Antibody mutants against a Pseudoalteromonas MliC family protein

The starting design is an antibody Fv that sits across the strands and neighbouring loops of an MliC family protein from an unclassified Pseudoalteromonas. All structures and outcomes here are computed, not measured.

Target: MTKGLFLAIPAALILSACNELPKTQEGNAAINYHCDSGAVFSVRIDAESATLTLGLATHTLIGERAASGAKYSNEELTFWGKGDNSILMLNDETWQCQRSD

Starting design: VH: QVQLVQSGAEVKKPGASVKVSCKGSGYTFNDVTIHWVRQAPGQRLEWIGEILPLTGAPRYNQKFKGRVTLTVDISASTAYMELSSLRSEDTAVYYCARADPFDPYFDIWGQGTLVTVSS VL: DVVMTQSPLSLPVTPGEPASISCRSSQSLVSFEGKNKLNWYLQKPGQSPQLLIYGASNRASGVPDRFSGSGSGTDFTLKISRVEAEDVGVYYCMQSLGQPATFGQGTKVEIK

Predicted complex (target, then binder):
């Protein structure tokens, strides 16, 4: 049993990641999306990071520079959204999604 | 200068296909969607579909699904629209336009490509 | 599909006078964020369309301030405070809330 000490990841590369997404009615509440694939997911944005729930899986995503909207990713997927619309990229698939709530 | 430049006019017979190109310059091609819109003589503008160059993912107006194919060549900064099984009512000017992926108003339009379908 | 209806379809104007064009949608164009997804284009004779107004009331870059948009929900208006000769052409509204994007019939503005 080993307890790994993670070094702090420098946050210097997150430049304006969250200002383009719709504000929820209650601050950092989850935003729900339904996609053209039939999938649904939720995302909660917290400045430099996001938590995305797809099915039973929860993904922690880190903000990236984006030309429009806000983009968050990890090694498995990328969330890219602005207002009522988002794009979810995973496993070489692209899902176009709309806010459902 | 941001611009979209389209291929030249086409004359086709019914049943043929046409492929119109749209080359973007002066902006980052992958960051925006390319939309296709047509205008038949005396008719309103009609949306055909869109494609996001970053992913190659198209979306189509269901009126045209099965006859239209949207593609991109990222290395050439060029989008293509192919319309098959042409009919005389497909005679129109075909435009490409760009938009933000999440807010699809068309801020830059190509010059248009006249496609004439006649026997 | 959302139906867009413009009036009038033909609008002869005297240079220097105001012009007003109405656009109505068959359903609300308000997004969840409260934004009106209604846009206006001008197609001058022999040219491709050009953006005038997006989001009901925002002027596009380079568009003169004599053009203004207003309205909300299902009823929208484009106004030209003082029509100039270069303003002739066909004006279209377009909704961008849902797919397919849909356009009004057009309003032909011409000098009388």

HC and LC mark the antibody's heavy and light chains, each numbered sequentially; residues without either label belong to the target.

HC Phe102 lies against Trp80, Gly81, Lys82 and Asn85 through Ile87, while HC Pro101 and HC Leu54 also touch Trp80. HC Asp100 pairs with Ser68 and Lys82, and HC Asp31 rests on Ala67. HC Thr55, HC Ala57 and HC Arg59 cover Met89, Thr94 and Gln96, and the first LC binding loop meets the region around Asp84.

1. What happens with glutamate in place of both HC Asp31 and HC Leu54, and serine in place of LC Phe32? The aspartate touches Ala67, the leucine Trp80, and the phenylalanine Asp84, Arg99 and Asp101. Result: The mutant is predicted to bind more tightly and becomes the running best. In a shifted pose, HC Glu31 forms a salt bridge with Arg65, HC Glu54 pairs with Lys71 and touches Met89, and LC Ser32 hydrogen-bonds to Asp84. Charge pairing may help, but no single mutation can take the credit.

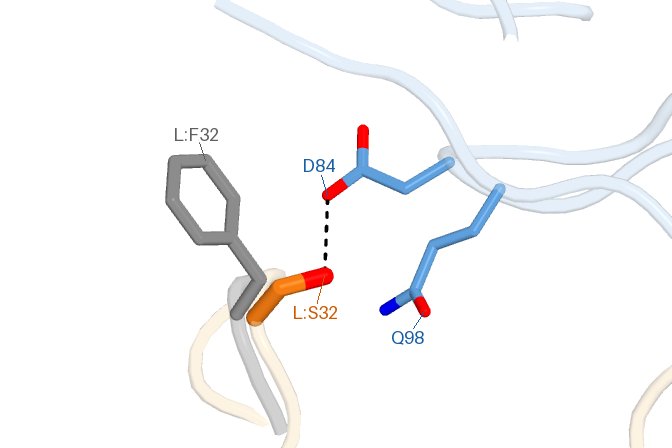
Serine in place of LC Phe32 near Asp84 and Gln98, with the old binder laid onto the new pose (old side chain gray, new orange, target blue). In every panel, a dashed line is a polar contact in that particular model; some don't hold up in repeat predictions, and the text doesn't count them.

2. What about phenylalanine in place of HC Tyr27, with aspartate in place of LC Glu33? The tyrosine has no steady target contact; the glutamate lies against Gly83 and Asp84, hydrogen-bonding to the latter's backbone. Result: The pair ranks lower than the running best. The pose moves, and LC Asp33 bonds to Asp84 only through its own backbone. Shorter reach may be responsible, though neither mutation is tested alone.

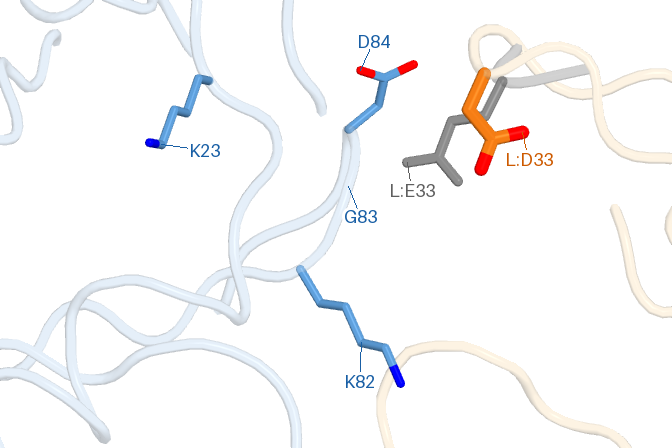
Aspartate in place of LC Glu33, beside Lys82, Gly83 and Asp84.

3. How does threonine fare in place of HC Leu52, which rests on Ile87? Result: It scores far below the running best. No reliable pose emerges, so the idea that Ile87 needs a larger hydrophobic partner is only an inference.

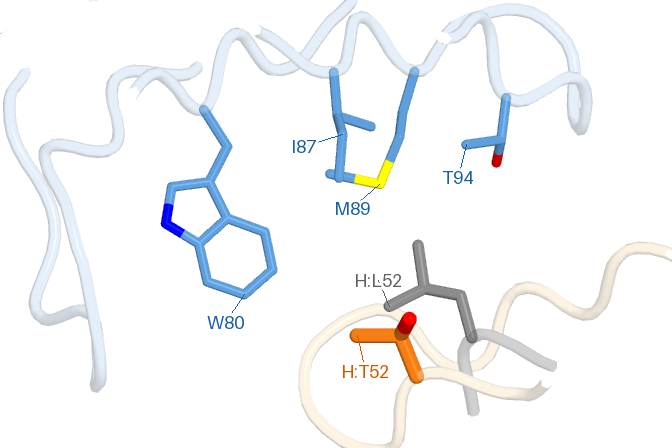
Threonine in place of HC Leu52, with Trp80, Ile87 and Met89.

4. What does asparagine do in place of LC Glu33? The glutamate holds the Gly83 and Asp84 loop despite the like charge nearby. Result: It is predicted to weaken binding greatly, and the antibody cannot be placed with confidence. Both shorter side chains tried here lose, suggesting that reach matters more than relieving repulsion.

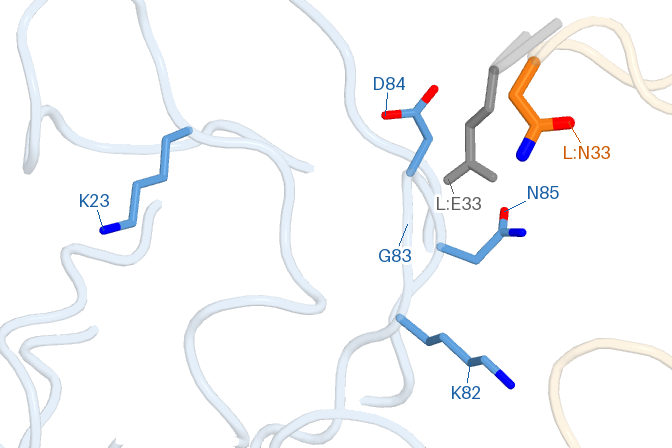
Asparagine in place of LC Glu33, near Gly83, Asp84 and Asn85.

5. What follows from histidine in place of HC Val32 and valine in place of HC Asp100? HC Val32 makes no lasting contact, while the aspartate hydrogen-bonds to Ser68 and forms a salt bridge with Lys82. Result: The mutant comes out far behind in the prediction, with an uncertain pose. Valine can make neither polar interaction, a plausible cause, but the histidine may contribute.

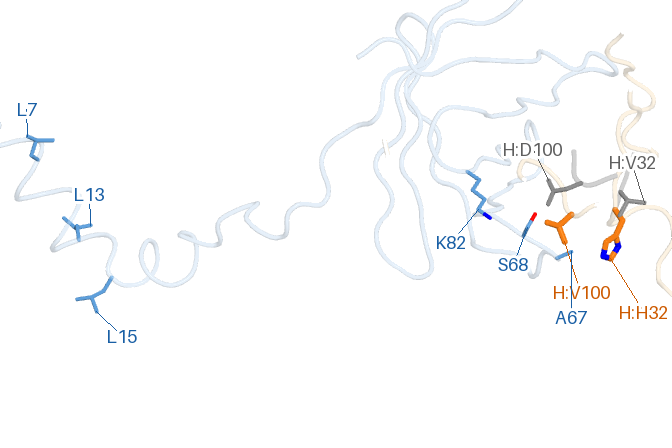
Valine in place of HC Asp100 and histidine in place of HC Val32, with Ala67, Ser68 and Lys82.

6. And proline alone in place of HC Asp100, the partner of Ser68 and Lys82? Result: This ranks far lower and gives no dependable pose. Proline removes the charge and constrains the backbone, and either could matter.

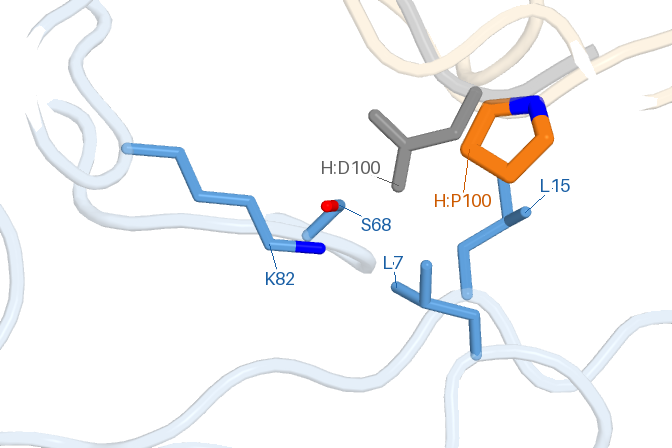
Proline in place of HC Asp100, laid onto the earlier pose near Ser68 and Lys82.

7. How does phenylalanine do in place of HC Arg59, which leans on Gln96? Result: The mutant is predicted to bind far more weakly. The ring still touches Gln96, and LC Gln99 gains a hydrogen bond to that residue, so the contacts do not explain the loss.

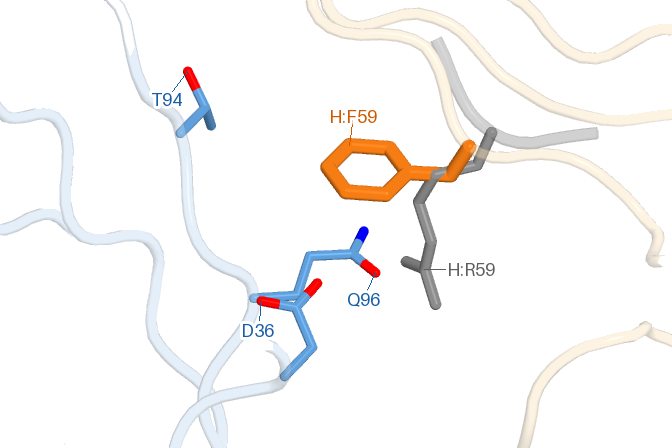
Phenylalanine in place of HC Arg59, with Asp36, Thr94 and Gln96.

8. What comes of methionine in place of HC Gly26, which has no regular contact with the target? Result: It scores below the running best. Methionine makes no steady contact either, but HC Glu31 gains interactions with Ala67, Lys71 and Trp80, while HC Glu54 leaves Met89. Losing a flexible glycine may reshape the loop.

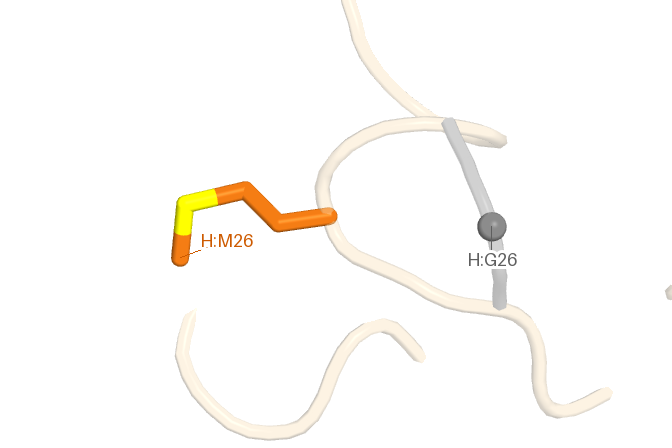
Methionine in place of HC Gly26, with the old binder laid onto the new pose and no target residue close enough to draw.

9. What is the effect of threonine in place of HC Pro101, which sits against Trp80? Result: It is predicted to weaken binding. Threonine still meets Trp80, but the pose shifts: HC Leu52 trades Ile87 for Trp80, HC Glu54 leaves Met89, and HC Thr55 loses its hydrogen bond to Thr94. Proline's rigidity probably helps align these contacts.

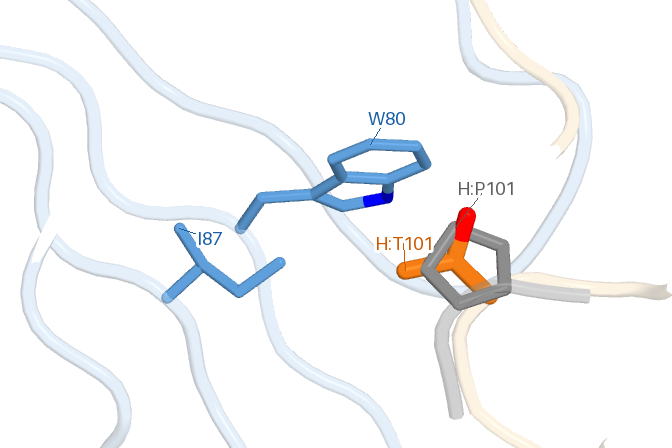
Threonine in place of HC Pro101, beside Trp80 and Ile87.

10. What about histidine in place of LC Ser32, which hydrogen-bonds to Asp84? Result: The mutant comes out behind in the prediction. Histidine reaches Asp84, Arg99 and Asp101, but the antibody moves, losing the same HC contacts as in mutant 9. A bulky ring here may gain local contact at the heavy chain's expense.

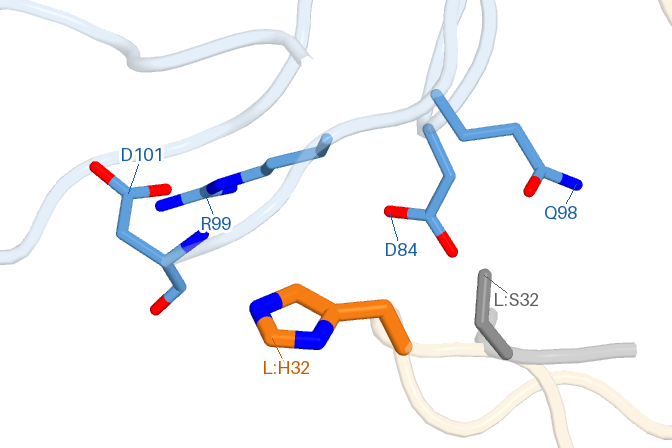
Histidine in place of LC Ser32, with Asp84, Arg99 and Asp101.

11. What happens with serine in place of HC Thr55 and tryptophan in place of LC Tyr54? The threonine touches Met89 and hydrogen-bonds to Thr94; the tyrosine, in the framework, has no steady target contact. Result: The pair ranks higher and becomes the running best. Serine keeps threonine's contacts, tryptophan adds none, and HC Glu54 now lies near the like-charged Glu64. These contacts explain neither the gain nor which mutation supplies it.

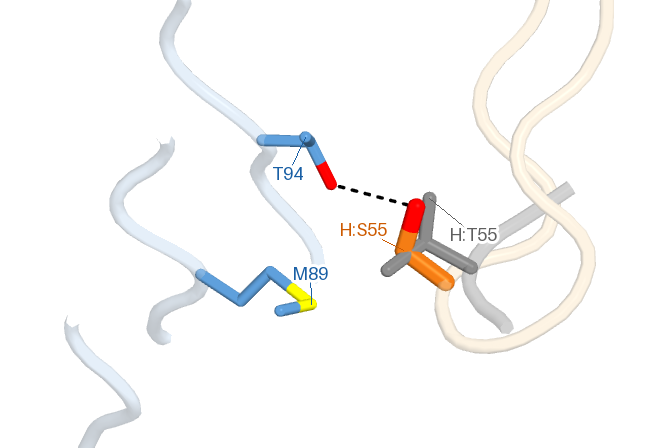
Serine in place of HC Thr55, beside Met89 and Thr94.

12. How does aspartate, the starting residue, fare in place of HC Glu31? In the running best, the glutamate touches Ala67 but no longer pairs with Arg65. Result: Aspartate is predicted to strengthen binding and is carried forward. It keeps Ala67 and forms a salt bridge with Arg65, suggesting that the shorter acid fits this pose better.

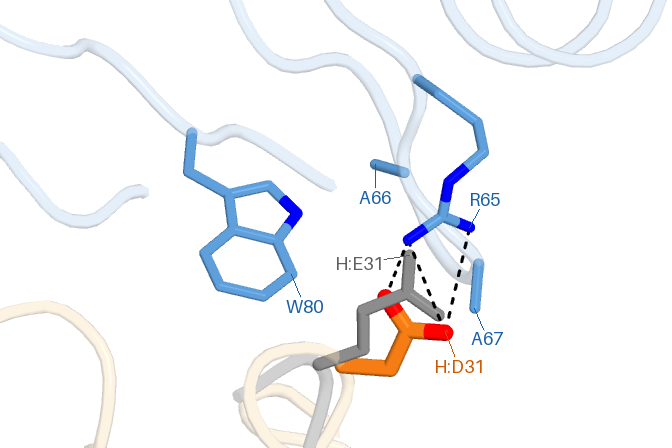
Aspartate in place of HC Glu31, near Arg65, Ala67 and Trp80.

13. What does tryptophan do in place of HC Ser55, which touches Met89 and hydrogen-bonds to Thr94? Result: It scores far below the running best. The ring spreads over Glu76, Leu77, Thr78 and Met89, bonding to Thr78 instead of Thr94, and HC Asp100 loses its salt bridge with Lys82. The added bulk probably disturbs the wider fit.

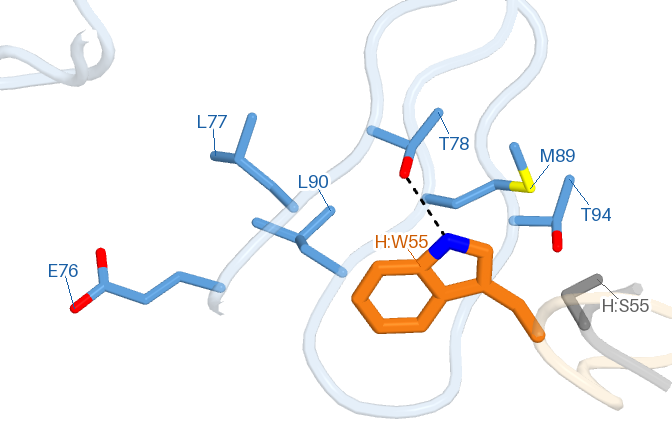
Tryptophan in place of HC Ser55, with Glu76, Thr78, Met89 and Thr94.

14. What about tyrosine in place of HC Val32, which has no lasting target contact? Result: The mutant ranks about level, and the running best is unchanged. Tyrosine reaches Ala67, but that contact apparently adds little.

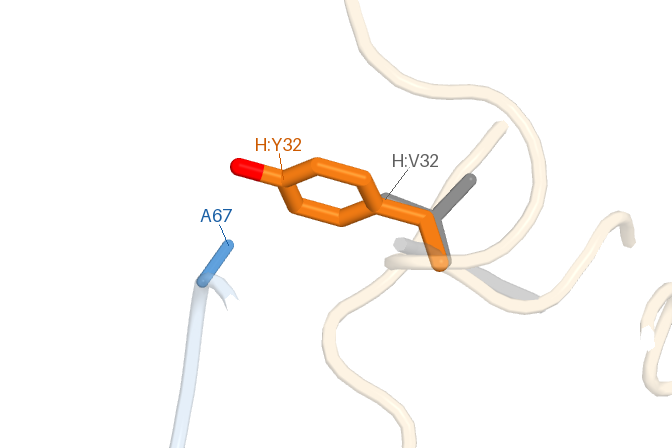
Tyrosine in place of HC Val32, beside Ala67.

15. How does leucine do in place of HC Pro101, against Trp80? Result: The mutant is predicted to bind much more weakly. Leucine touches Trp80 and Ile87, but HC Leu52 and HC Phe102 both lose Ile87, and the salt bridge from HC Asp100 to Lys82 breaks. Leucine may crowd its neighbours and, like threonine, fail to hold the loop's shape.

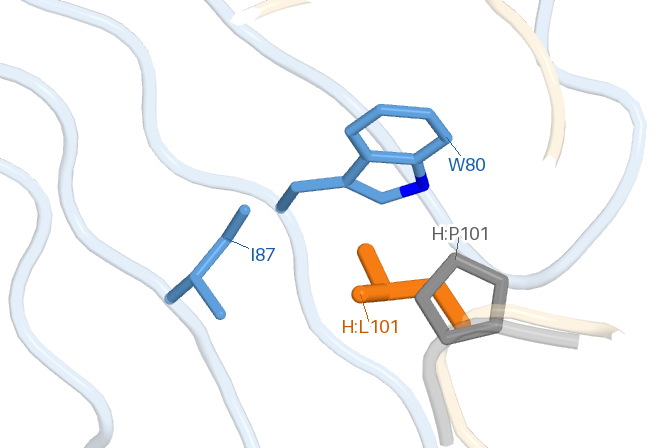
Leucine in place of HC Pro101, with Trp80 and Ile87.

16. What follows from glutamine in place of HC Asp100, which bonds to Ser68 and Lys82? Result: It comes out far behind in the prediction. Glutamine merely rests on Ser68, while HC Asp103 takes over the pairing with Lys82. Together with valine and proline, this suggests that the negative charge is needed at this particular position.

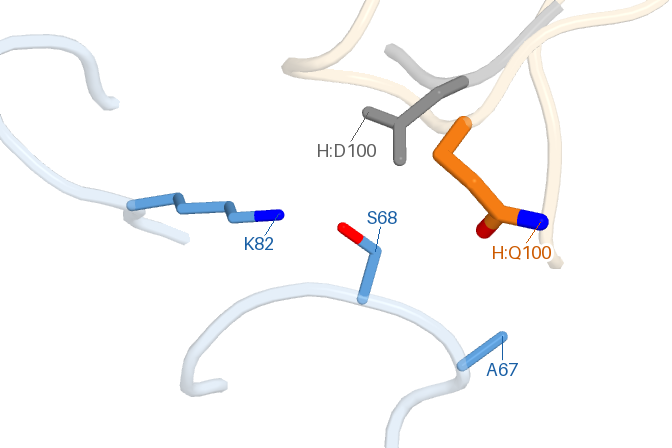
Glutamine in place of HC Asp100, near Ala67, Ser68 and Lys82.

17. What happens with serine in place of HC Pro53, leucine in place of HC Glu54 and aspartate in place of LC Ser31? Of these, only the glutamate now steadily engages the target, pairing with Lys71 and touching Met89, close to Glu64. Result: The mutant ranks lower. Leucine lies against Trp80 and Met89, and the other new residues make no steady contact. Losing the salt bridge is a plausible cause, but it is not isolated.

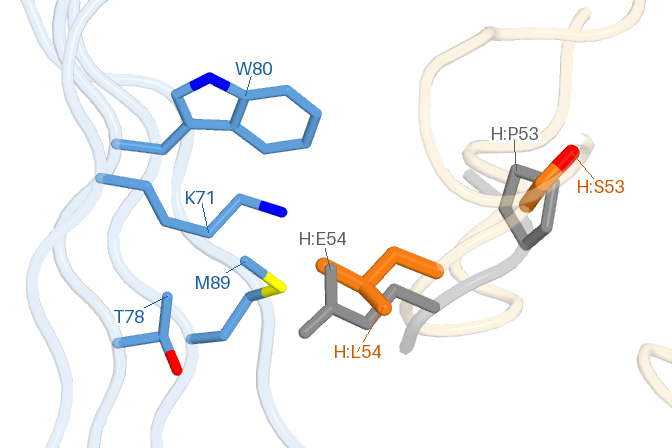
Leucine in place of HC Glu54 and serine in place of HC Pro53, with Lys71, Trp80 and Met89.

The best design overall is mutant 12, which ranks far higher than the start and has a confidently predicted interface. It differs from the start by HC Glu54, HC Ser55, LC Ser32 and LC Trp54.

Final design: VH: QVQLVQSGAEVKKPGASVKVSCKGSGYTFNDVTIHWVRQAPGQRLEWIGEILPESGAPRYNQKFKGRVTLTVDISASTAYMELSSLRSEDTAVYYCARADPFDPYFDIWGQGTLVTVSS VL: DVVMTQSPLSLPVTPGEPASISCRSSQSLVSSEGKNKLNWYLQKPGQSPQLLIWGASNRASGVPDRFSGSGSGTDFTLKISRVEAEDVGVYYCMQSLGQPATFGQGTKVEIK

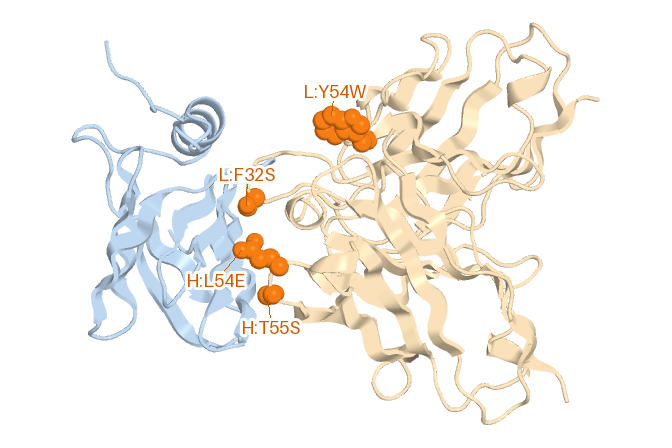
The whole final complex, with the target pale blue, the binder pale orange and side chains that differ from the start as orange spheres.

Against this target, the predictions favor a hydrophobic centre over Trp80 and Ile87: leucine at HC 52, rigid proline at HC 101, and the widely contacting HC Phe102, which is never varied. Around it they favor acids facing the target's basic residues, with aspartate at HC 100 for Lys82 and Ser68, aspartate at HC 31 for Arg65, and probably glutamate at HC 54 for Lys71. They also prefer arginine at HC 59 by Gln96 and long glutamate at LC 33 by the Asp84 backbone. Small hydroxyl side chains appear to suit HC 55 by Thr94 and LC 32 by Asp84, although both serines arrive alongside other mutations.

The predictions disfavor removing the charge at HC 100, shortening HC Leu52 or LC Glu33, replacing HC Pro101 or HC Gly26, and putting rings at HC 55, HC 59 or LC 32. A larger side chain that touches more of the target often costs contacts elsewhere.